The target is a DNA-binding MarR family transcriptional regulator from Actinomycetes.

Target sequence: MSTSLEDAVPPRSARGDGATLLYLIKQVELAVRVRLDAVLREDGLTVAQYTALTVLERRPRLTSAQLAKNSFVRAQTMSAVTAELEERGLVFREQDPTHQRRQLLSVTPEGLAALERVLPDVRRIEEQMVSGMSGAQVVGLREALQACRSALGGGLPH

Starting minibinder: MISEEARRAILRRARRFYRELSPEERAAFREGVAILRSGDEEALERWYERLGDESDAAQLFEQYSRFDAALLAEVER

Structure prediction before any mutation:
Amino acid sequence: MSTSLEDAVPPRSARGDGATLLYLIKQVELAVRVRLDAVLREDGLTVAQYTALTVLERRPRLTSAQLAKNSFVRAQTMSAVTAELEERGLVFREQDPTHQRRQLLSVTPEGLAALERVLPDVRRIEEQMVSGMSGAQVVGLREALQACRSALGGGLPH
Amino acid sequence: MISEEARRAILRRARRFYRELSPEERAAFREGVAILRSGDEEALERWYERLGDESDAAQLFEQYSRFDAALLAEVER
């Protein structure tokens, strides 16, 4: 009857503190998302809309599928996101001149202005998140997260 | 027409992106700006080809030159 605990994964190897890195990443992401959602709502943006705009700022002329992949949302969710962003004048579509049925999304000047308006509040969330870290620790955290994303076959960095 | 608010936002965001570039990428961006100001379209195309589609300097240049090419000269300041 030792099987019930034997079905558990091996003990966490790092510290034995009961939390895996996966669990910690989830906790941090949820805490950030709650705060980000509250901040963005005051400017009429959802987290998905905000994420799409930040992706398009770094990479213009993406298909909806490429945008969905880089924004961590399902393709059908991205359809609704981009339709609303386009209606609000924050993104625009253009036909690919080399592939007449392919539409490409890009951010507008108004979309960039929206990102700039929310930036102070978004920065405050990040400052709070890393407030117990040195500058070197923040650099190290960024590099480690980028390495994790690459190892899992993630998209391009921002 | 781009509003003054949007123009300031665009410039602040472009400067931030520029400061995130490596020293090599910043030098490449400045080279692109100089070529653009010279009006030499053939040189600009060779510049893009040299950097490739994945260059952060080329992405910054392309994204923000679409709005107002004069803004690019202000980014490095």

All structures and binding outcomes here are computed, not measured.

## Round 1: E5W/R66L

Benchmarked against the starting design, our first incumbent, E5W/R66L ranks lower for predicted binding. The binder's Glu5, in helix 1, has no steady contact, whereas its Arg66, in helix 4, packs against target Phe92, salt-bridges Glu94 and hydrogen-bonds to Ser106. Leucine cannot make those polar links, a plausible cost, but the variant has no reliable pose to inspect.

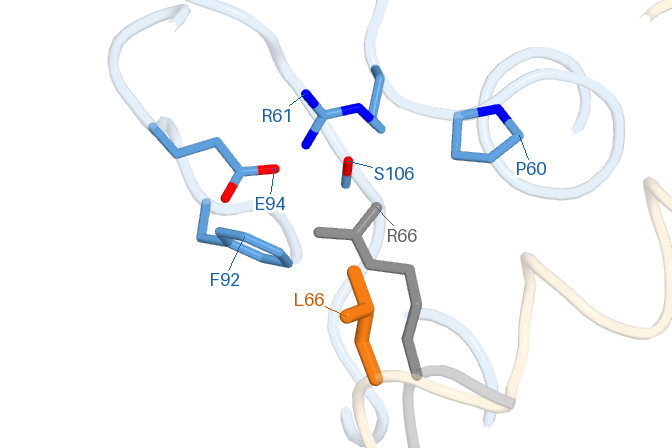
R66L near target Phe92, Glu94 and Ser106, with the old side chain gray, the new one orange and target residues blue. Each close-up shows one of several predicted models, with close polar atoms joined by dashes; only those that persist from model to model count as bonds in the text.

## Round 2: R13Y/Q63K

Applied to this binder, R13Y/Q63K is predicted to be detrimental. Arg13, in helix 1, bridges target Glu57 and Glu116 while lying against Leu112 and Leu115. Gln63, in helix 4, hydrogen-bonds to the target backbone at Leu56 and Glu57. Tyrosine gives up the bridging charge, but with two changes and an uncertain pose, we cannot assign blame.

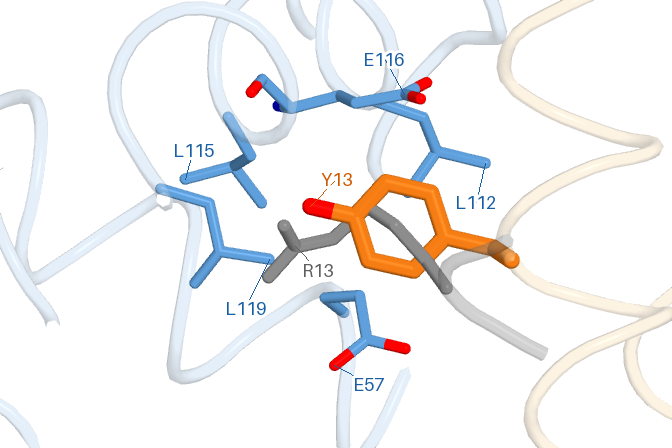
R13Y beside target Glu57, Leu112, Leu115 and Glu116.

## Round 3: I2K/R66Q

I2K/R66Q weakens predicted binding, and no dependable pose emerges. Lysine puts a charge where the binder's loop residue Ile2 rests on target Pro109, while glutamine removes the charge that pairs with target Glu94. Either could matter.

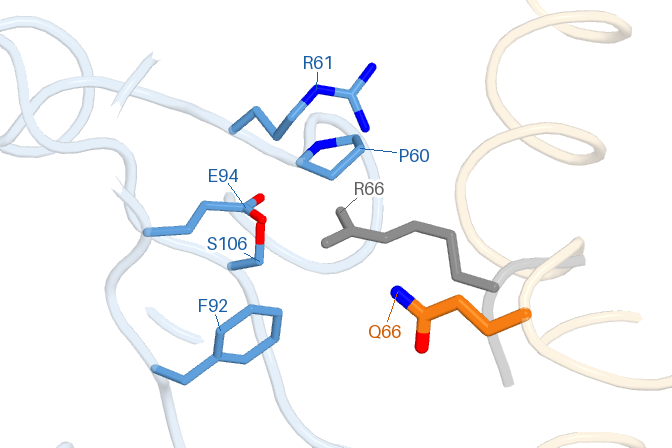
R66Q, overlaid on the incumbent's pose, near target Phe92, Glu94 and Ser106.

## Round 4: R13E/R66N

The R13E/R66N variant ranks below the incumbent for predicted binding. Its placement is uncertain, but glutamate would probably be repelled by target Glu57 and Glu116, and asparagine cannot salt-bridge Glu94.

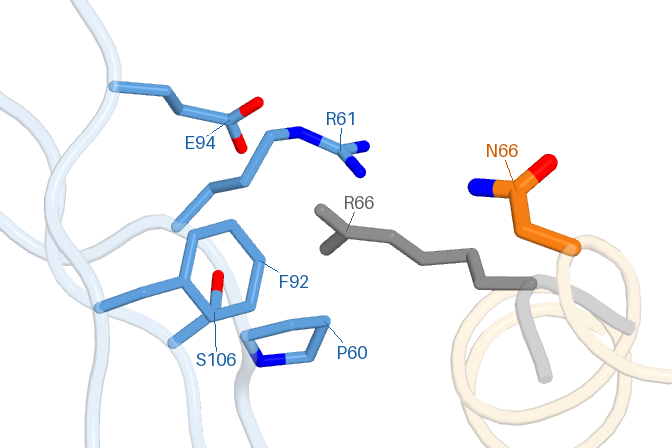
R66N, overlaid on the incumbent's pose, near target Phe92, Glu94 and Ser106.

## Round 5: Q63L

Q63L is predicted to be roughly neutral for binding. Leucine gives up glutamine's backbone hydrogen bonds, keeps the contact with target Pro60 and adds packing against Glu57 and Val107. Nonpolar contact seems to repay the lost polar bonds. The incumbent stays.

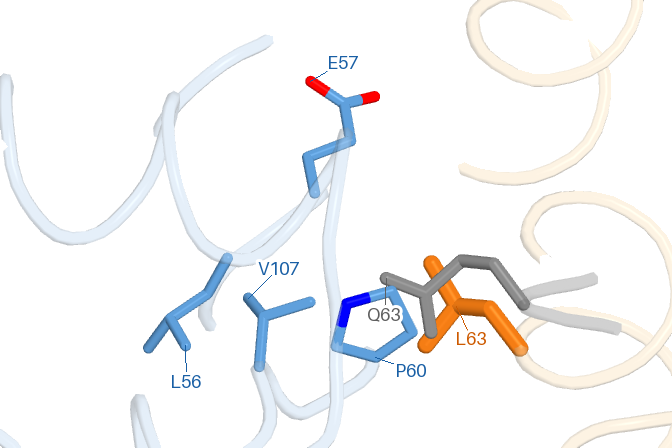
Q63L among target Leu56, Glu57, Pro60 and Val107.

## Round 6: D53E/D56S

D53E/D56S strengthens predicted binding, and the variant becomes the incumbent. Binder position 53 lies in a loop and 56 in helix 4. Neither touches the target steadily before or after, so contacts do not explain the gain.

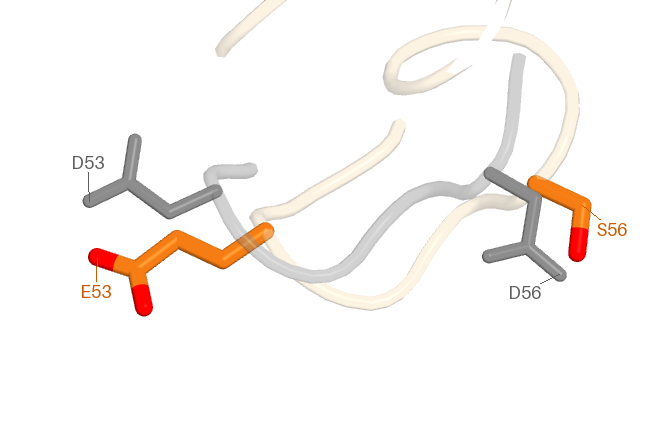
D53E and D56S, with no target residue close enough to draw.

## Round 7: R12S/F17Q

Against the new incumbent, R12S/F17Q ranks far lower for predicted binding and yields no trustworthy pose. Both changes strip helix 1 of something it uses: Arg12's salt bridge to target Glu116, and Phe17's ring against target Arg58. Their separate costs are unknown.

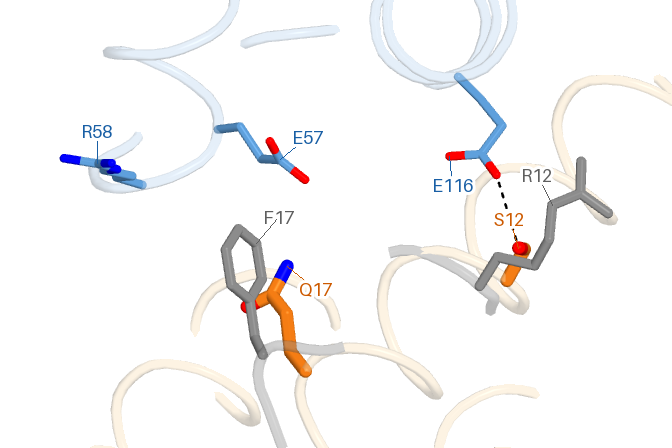
R12S and F17Q near target Glu57, Arg58 and Glu116.

## Round 8: A6I/Q63L

A6I/Q63L is predicted to be beneficial, and both changes carry forward. In helix 1, Ala6 touches only target Pro109, while the larger isoleucine also reaches Glu110 and Ala113. Leu63 again adds Glu57 and Val107 to its Pro60 contact. The gain comes despite binder Glu5 losing a salt bridge to target Arg117 and Arg13 losing its packing on Glu57.

Round 5 makes Ile6 the tempting explanation, but that round used a different background, and A6I is not tested alone.

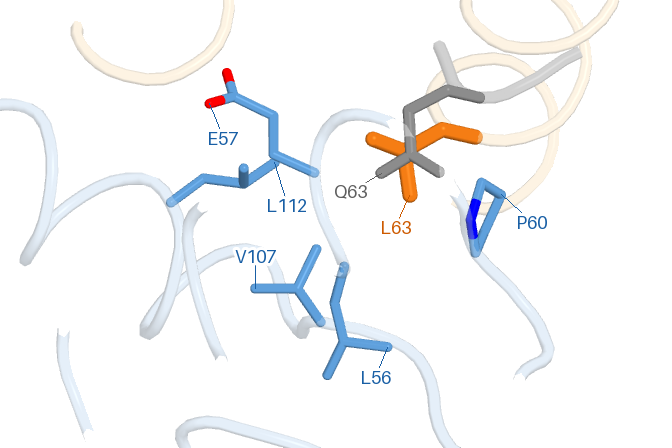
Q63L beside target Glu57, Pro60, Val107 and Leu112.

## Round 9: I6L

I6L weakens predicted binding. Leucine keeps target Pro109 and Glu110 but loses Ala113, and a new contact between binder Gln59 and target Arg59 does not compensate. These side chains are isomers, so shape is the likely difference: isoleucine branches closer to the backbone. Ile6 stays.

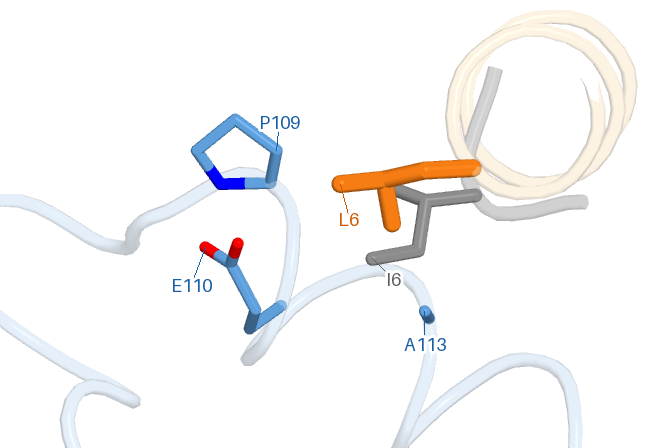
I6L against target Pro109, Glu110 and Ala113.

## Round 10: R16Q/R66E

R16Q/R66E ranks far below the incumbent for predicted binding, with no reliable pose. Arg16, in helix 1, salt-bridges target Glu116, and Arg66 does the same with Glu94. Each also sits near a target arginine, Arg123 and Arg61 respectively. Any relief of that repulsion appears outweighed by losing the bridges and facing Glu94 with another acid.

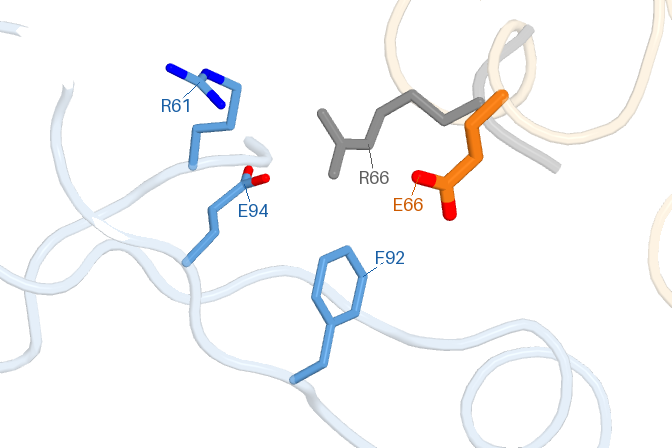
R66E, overlaid on the incumbent's pose, near target Arg61, Phe92 and Glu94.

## Round 11: R13L/E62D

R13L/E62D is predicted to be strongly detrimental, leaving the pose unresolved. Leucine might suit target Leu112 and Leu115, but cannot pair with the flanking glutamates. In helix 4, aspartate shortens the side chain that Glu62 extends to target Arg61.

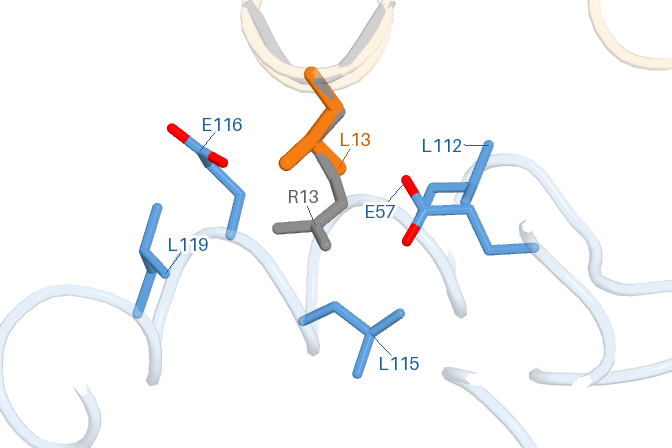
R13L, overlaid on the incumbent's pose, among target Glu57, Leu112, Leu115 and Glu116.

## Round 12: I10V/F17W

I10V/F17W leaves predicted binding about unchanged. In helix 1, valine keeps isoleucine's contacts with target Pro109 and Leu112, and tryptophan keeps phenylalanine's with Arg58, although binder Leu63 slips off Pro60 and Val107. Similar chemistry seems tolerated at these positions, but neither change is kept.

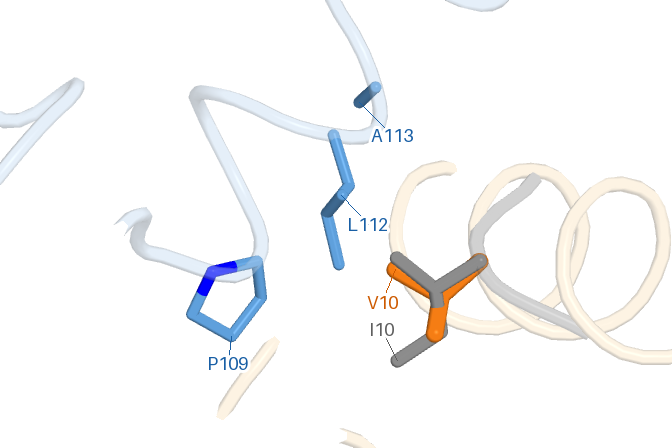
I10V near target Pro109, Leu112 and Ala113.

## Round 13: R13Q

R13Q ranks far lower than the incumbent for predicted binding, and its pose is uncertain. This time the binder's Arg13 changes alone, so the loss belongs to it. Glutamine is polar but shorter and uncharged, which suggests that hydrogen bonding alone cannot replace the salt bridges to target Glu57 and Glu116.

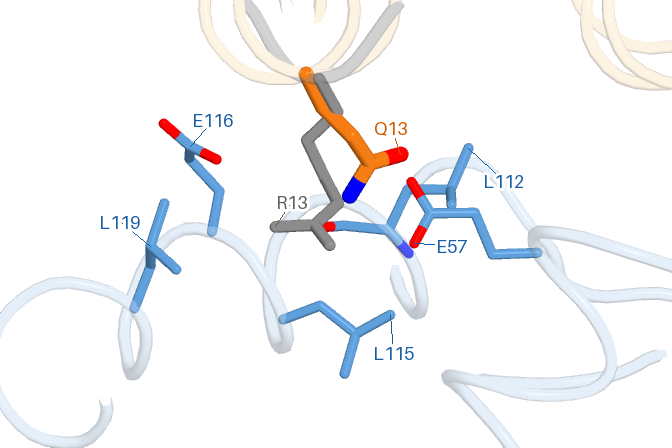
R13Q, overlaid on the incumbent's pose, among target Glu57, Leu112, Leu115 and Glu116.

## Round 14: E62L

E62L is predicted to be beneficial, giving a new incumbent. The binder trades a salt bridge with target Arg61 for packing against both Pro60 and Arg61. An exposed salt bridge competes with water and can be worth little, so covering this target loop with a nonpolar side chain may be the better bargain.

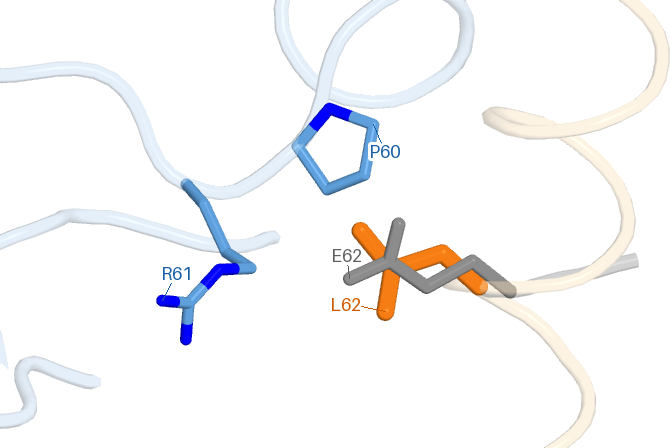
E62L beside target Pro60 and Arg61.

## Round 15: R12Y

R12Y weakens predicted binding. Arginine both packs against and salt-bridges target Glu116, whereas tyrosine only grazes it, and binder Leu62 also loses Pro60. A flexible, positive side chain apparently serves this acid better than a ring. Arg12 stays.

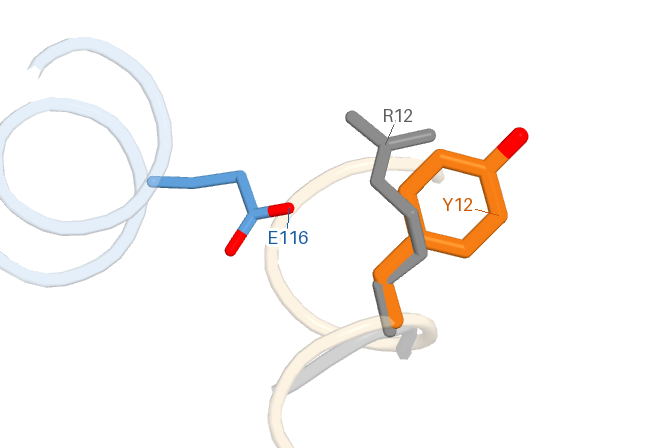
R12Y beside target Glu116.

## Round 16: R13F/L62Q

R13F/L62Q ranks far beneath the incumbent for predicted binding and has no credible pose. Phenylalanine cannot bridge target Glu57 and Glu116, and glutamine makes the contact with Pro60 and Arg61 polar again. Round 13 suggests that losing Arg13 could be enough by itself.

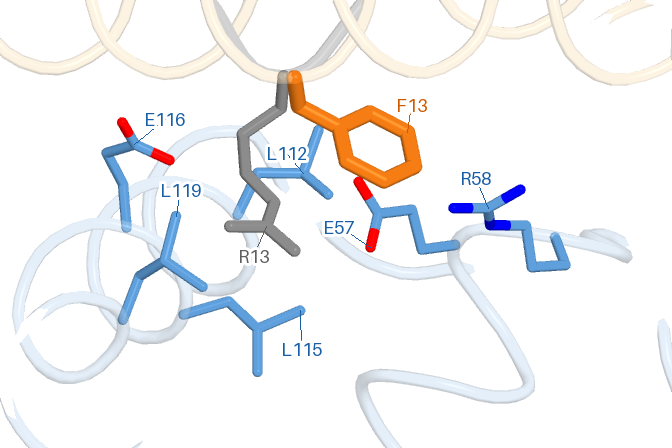
R13F, overlaid on the incumbent's pose, among target Glu57, Leu112, Leu115 and Glu116.

## Round 17: I10V/Y64W

I10V/Y64W is predicted to be strongly detrimental. Val10 still touches target Pro109 and Leu112, but in helix 4, tryptophan loses Tyr64's packing on Leu112 and finds no steady partner. The binder shifts, separating its Gln59 from target Pro60 and its Leu63 from Val107. Because I10V was tolerated alongside F17W, the bulkier ring at 64 is the likelier cause, though it is not isolated.

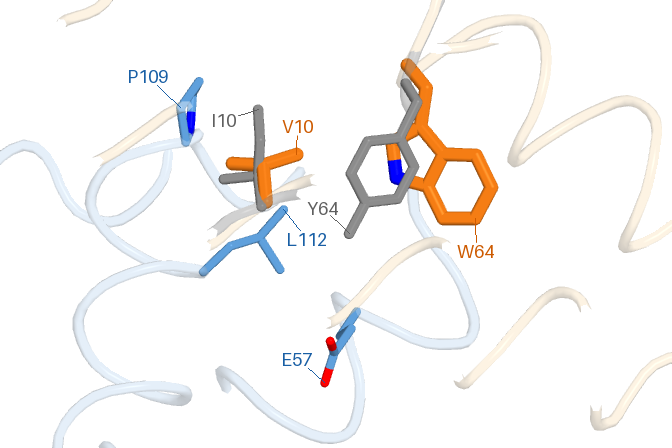
I10V and Y64W near target Glu57, Pro109 and Leu112.

## Round 18: R13K

R13K greatly weakens predicted binding. Lysine keeps the salt bridges to target Glu57 and Glu116, yet loses arginine's packing against Leu112, Leu115 and Glu116. The binder shifts: its Ile6 moves from target Pro109 and Glu110 to Glu116 and Arg117, its Ala9 leaves Ala113, and its Ile2 arrives there. Charge alone seems insufficient, and arginine's reach and flat guanidinium group probably matter too.

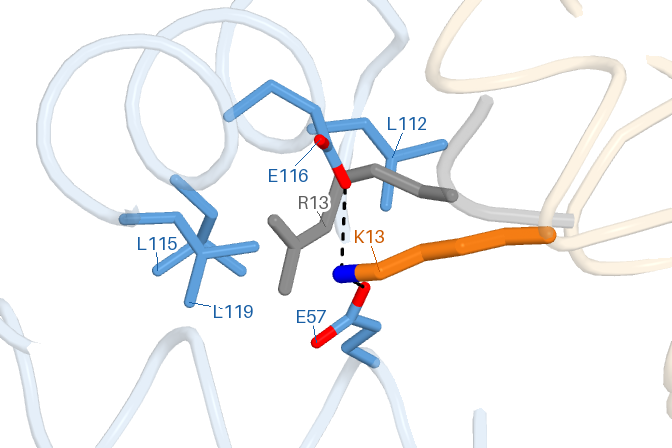
R13K among target Glu57, Leu112, Leu115 and Glu116.

## What this target wants

The best design is the incumbent from round 14, carrying A6I/D53E/D56S/E62L/Q63L. It has a confidently modelled interface and ranks far above the start for predicted binding.

Final sequence: MISEEIRRAILRRARRFYRELSPEERAAFREGVAILRSGDEEALERWYERLGEESSAAQLFLLYSRFDAALLAEVER

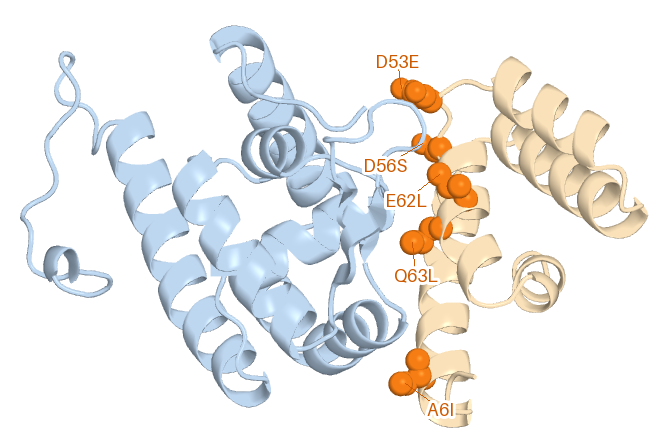
The final complex, with the target pale blue, the binder pale orange and side chains that differ from the start as orange spheres.

The predictions favor arginine at binder position 13 above all, joining target Glu57 and Glu116 while packing on Leu112 and Leu115. Every variant that replaces it fares worse, even with lysine. They also favor Arg12 facing Glu116. Arg16 at Glu116 and Arg66 at Glu94 look worth keeping, though neither is changed alone, and the binder's Glu20 adds an untested salt bridge to target Arg58.

Around those charges, the predictions favor well-fitted nonpolar side chains. The binder's Ile2, Ile6, Ala9, Ile10, Tyr64 and Phe67 cover the target surface around Pro109, Leu112 and Ala113, with isoleucine preferred to leucine at 6. Leu62 and Leu63 cover the Pro60 loop, with the clearer evidence for Leu62, and an aromatic ring at 17 meets Arg58. Glu53 and Ser56 help as a pair, for reasons the contacts do not reveal.

The predictions argue against neutralizing or reversing the arginines that face the target's glutamates, probably against tryptophan at 64, and against assuming that equal charge or equal size makes an equal substitute.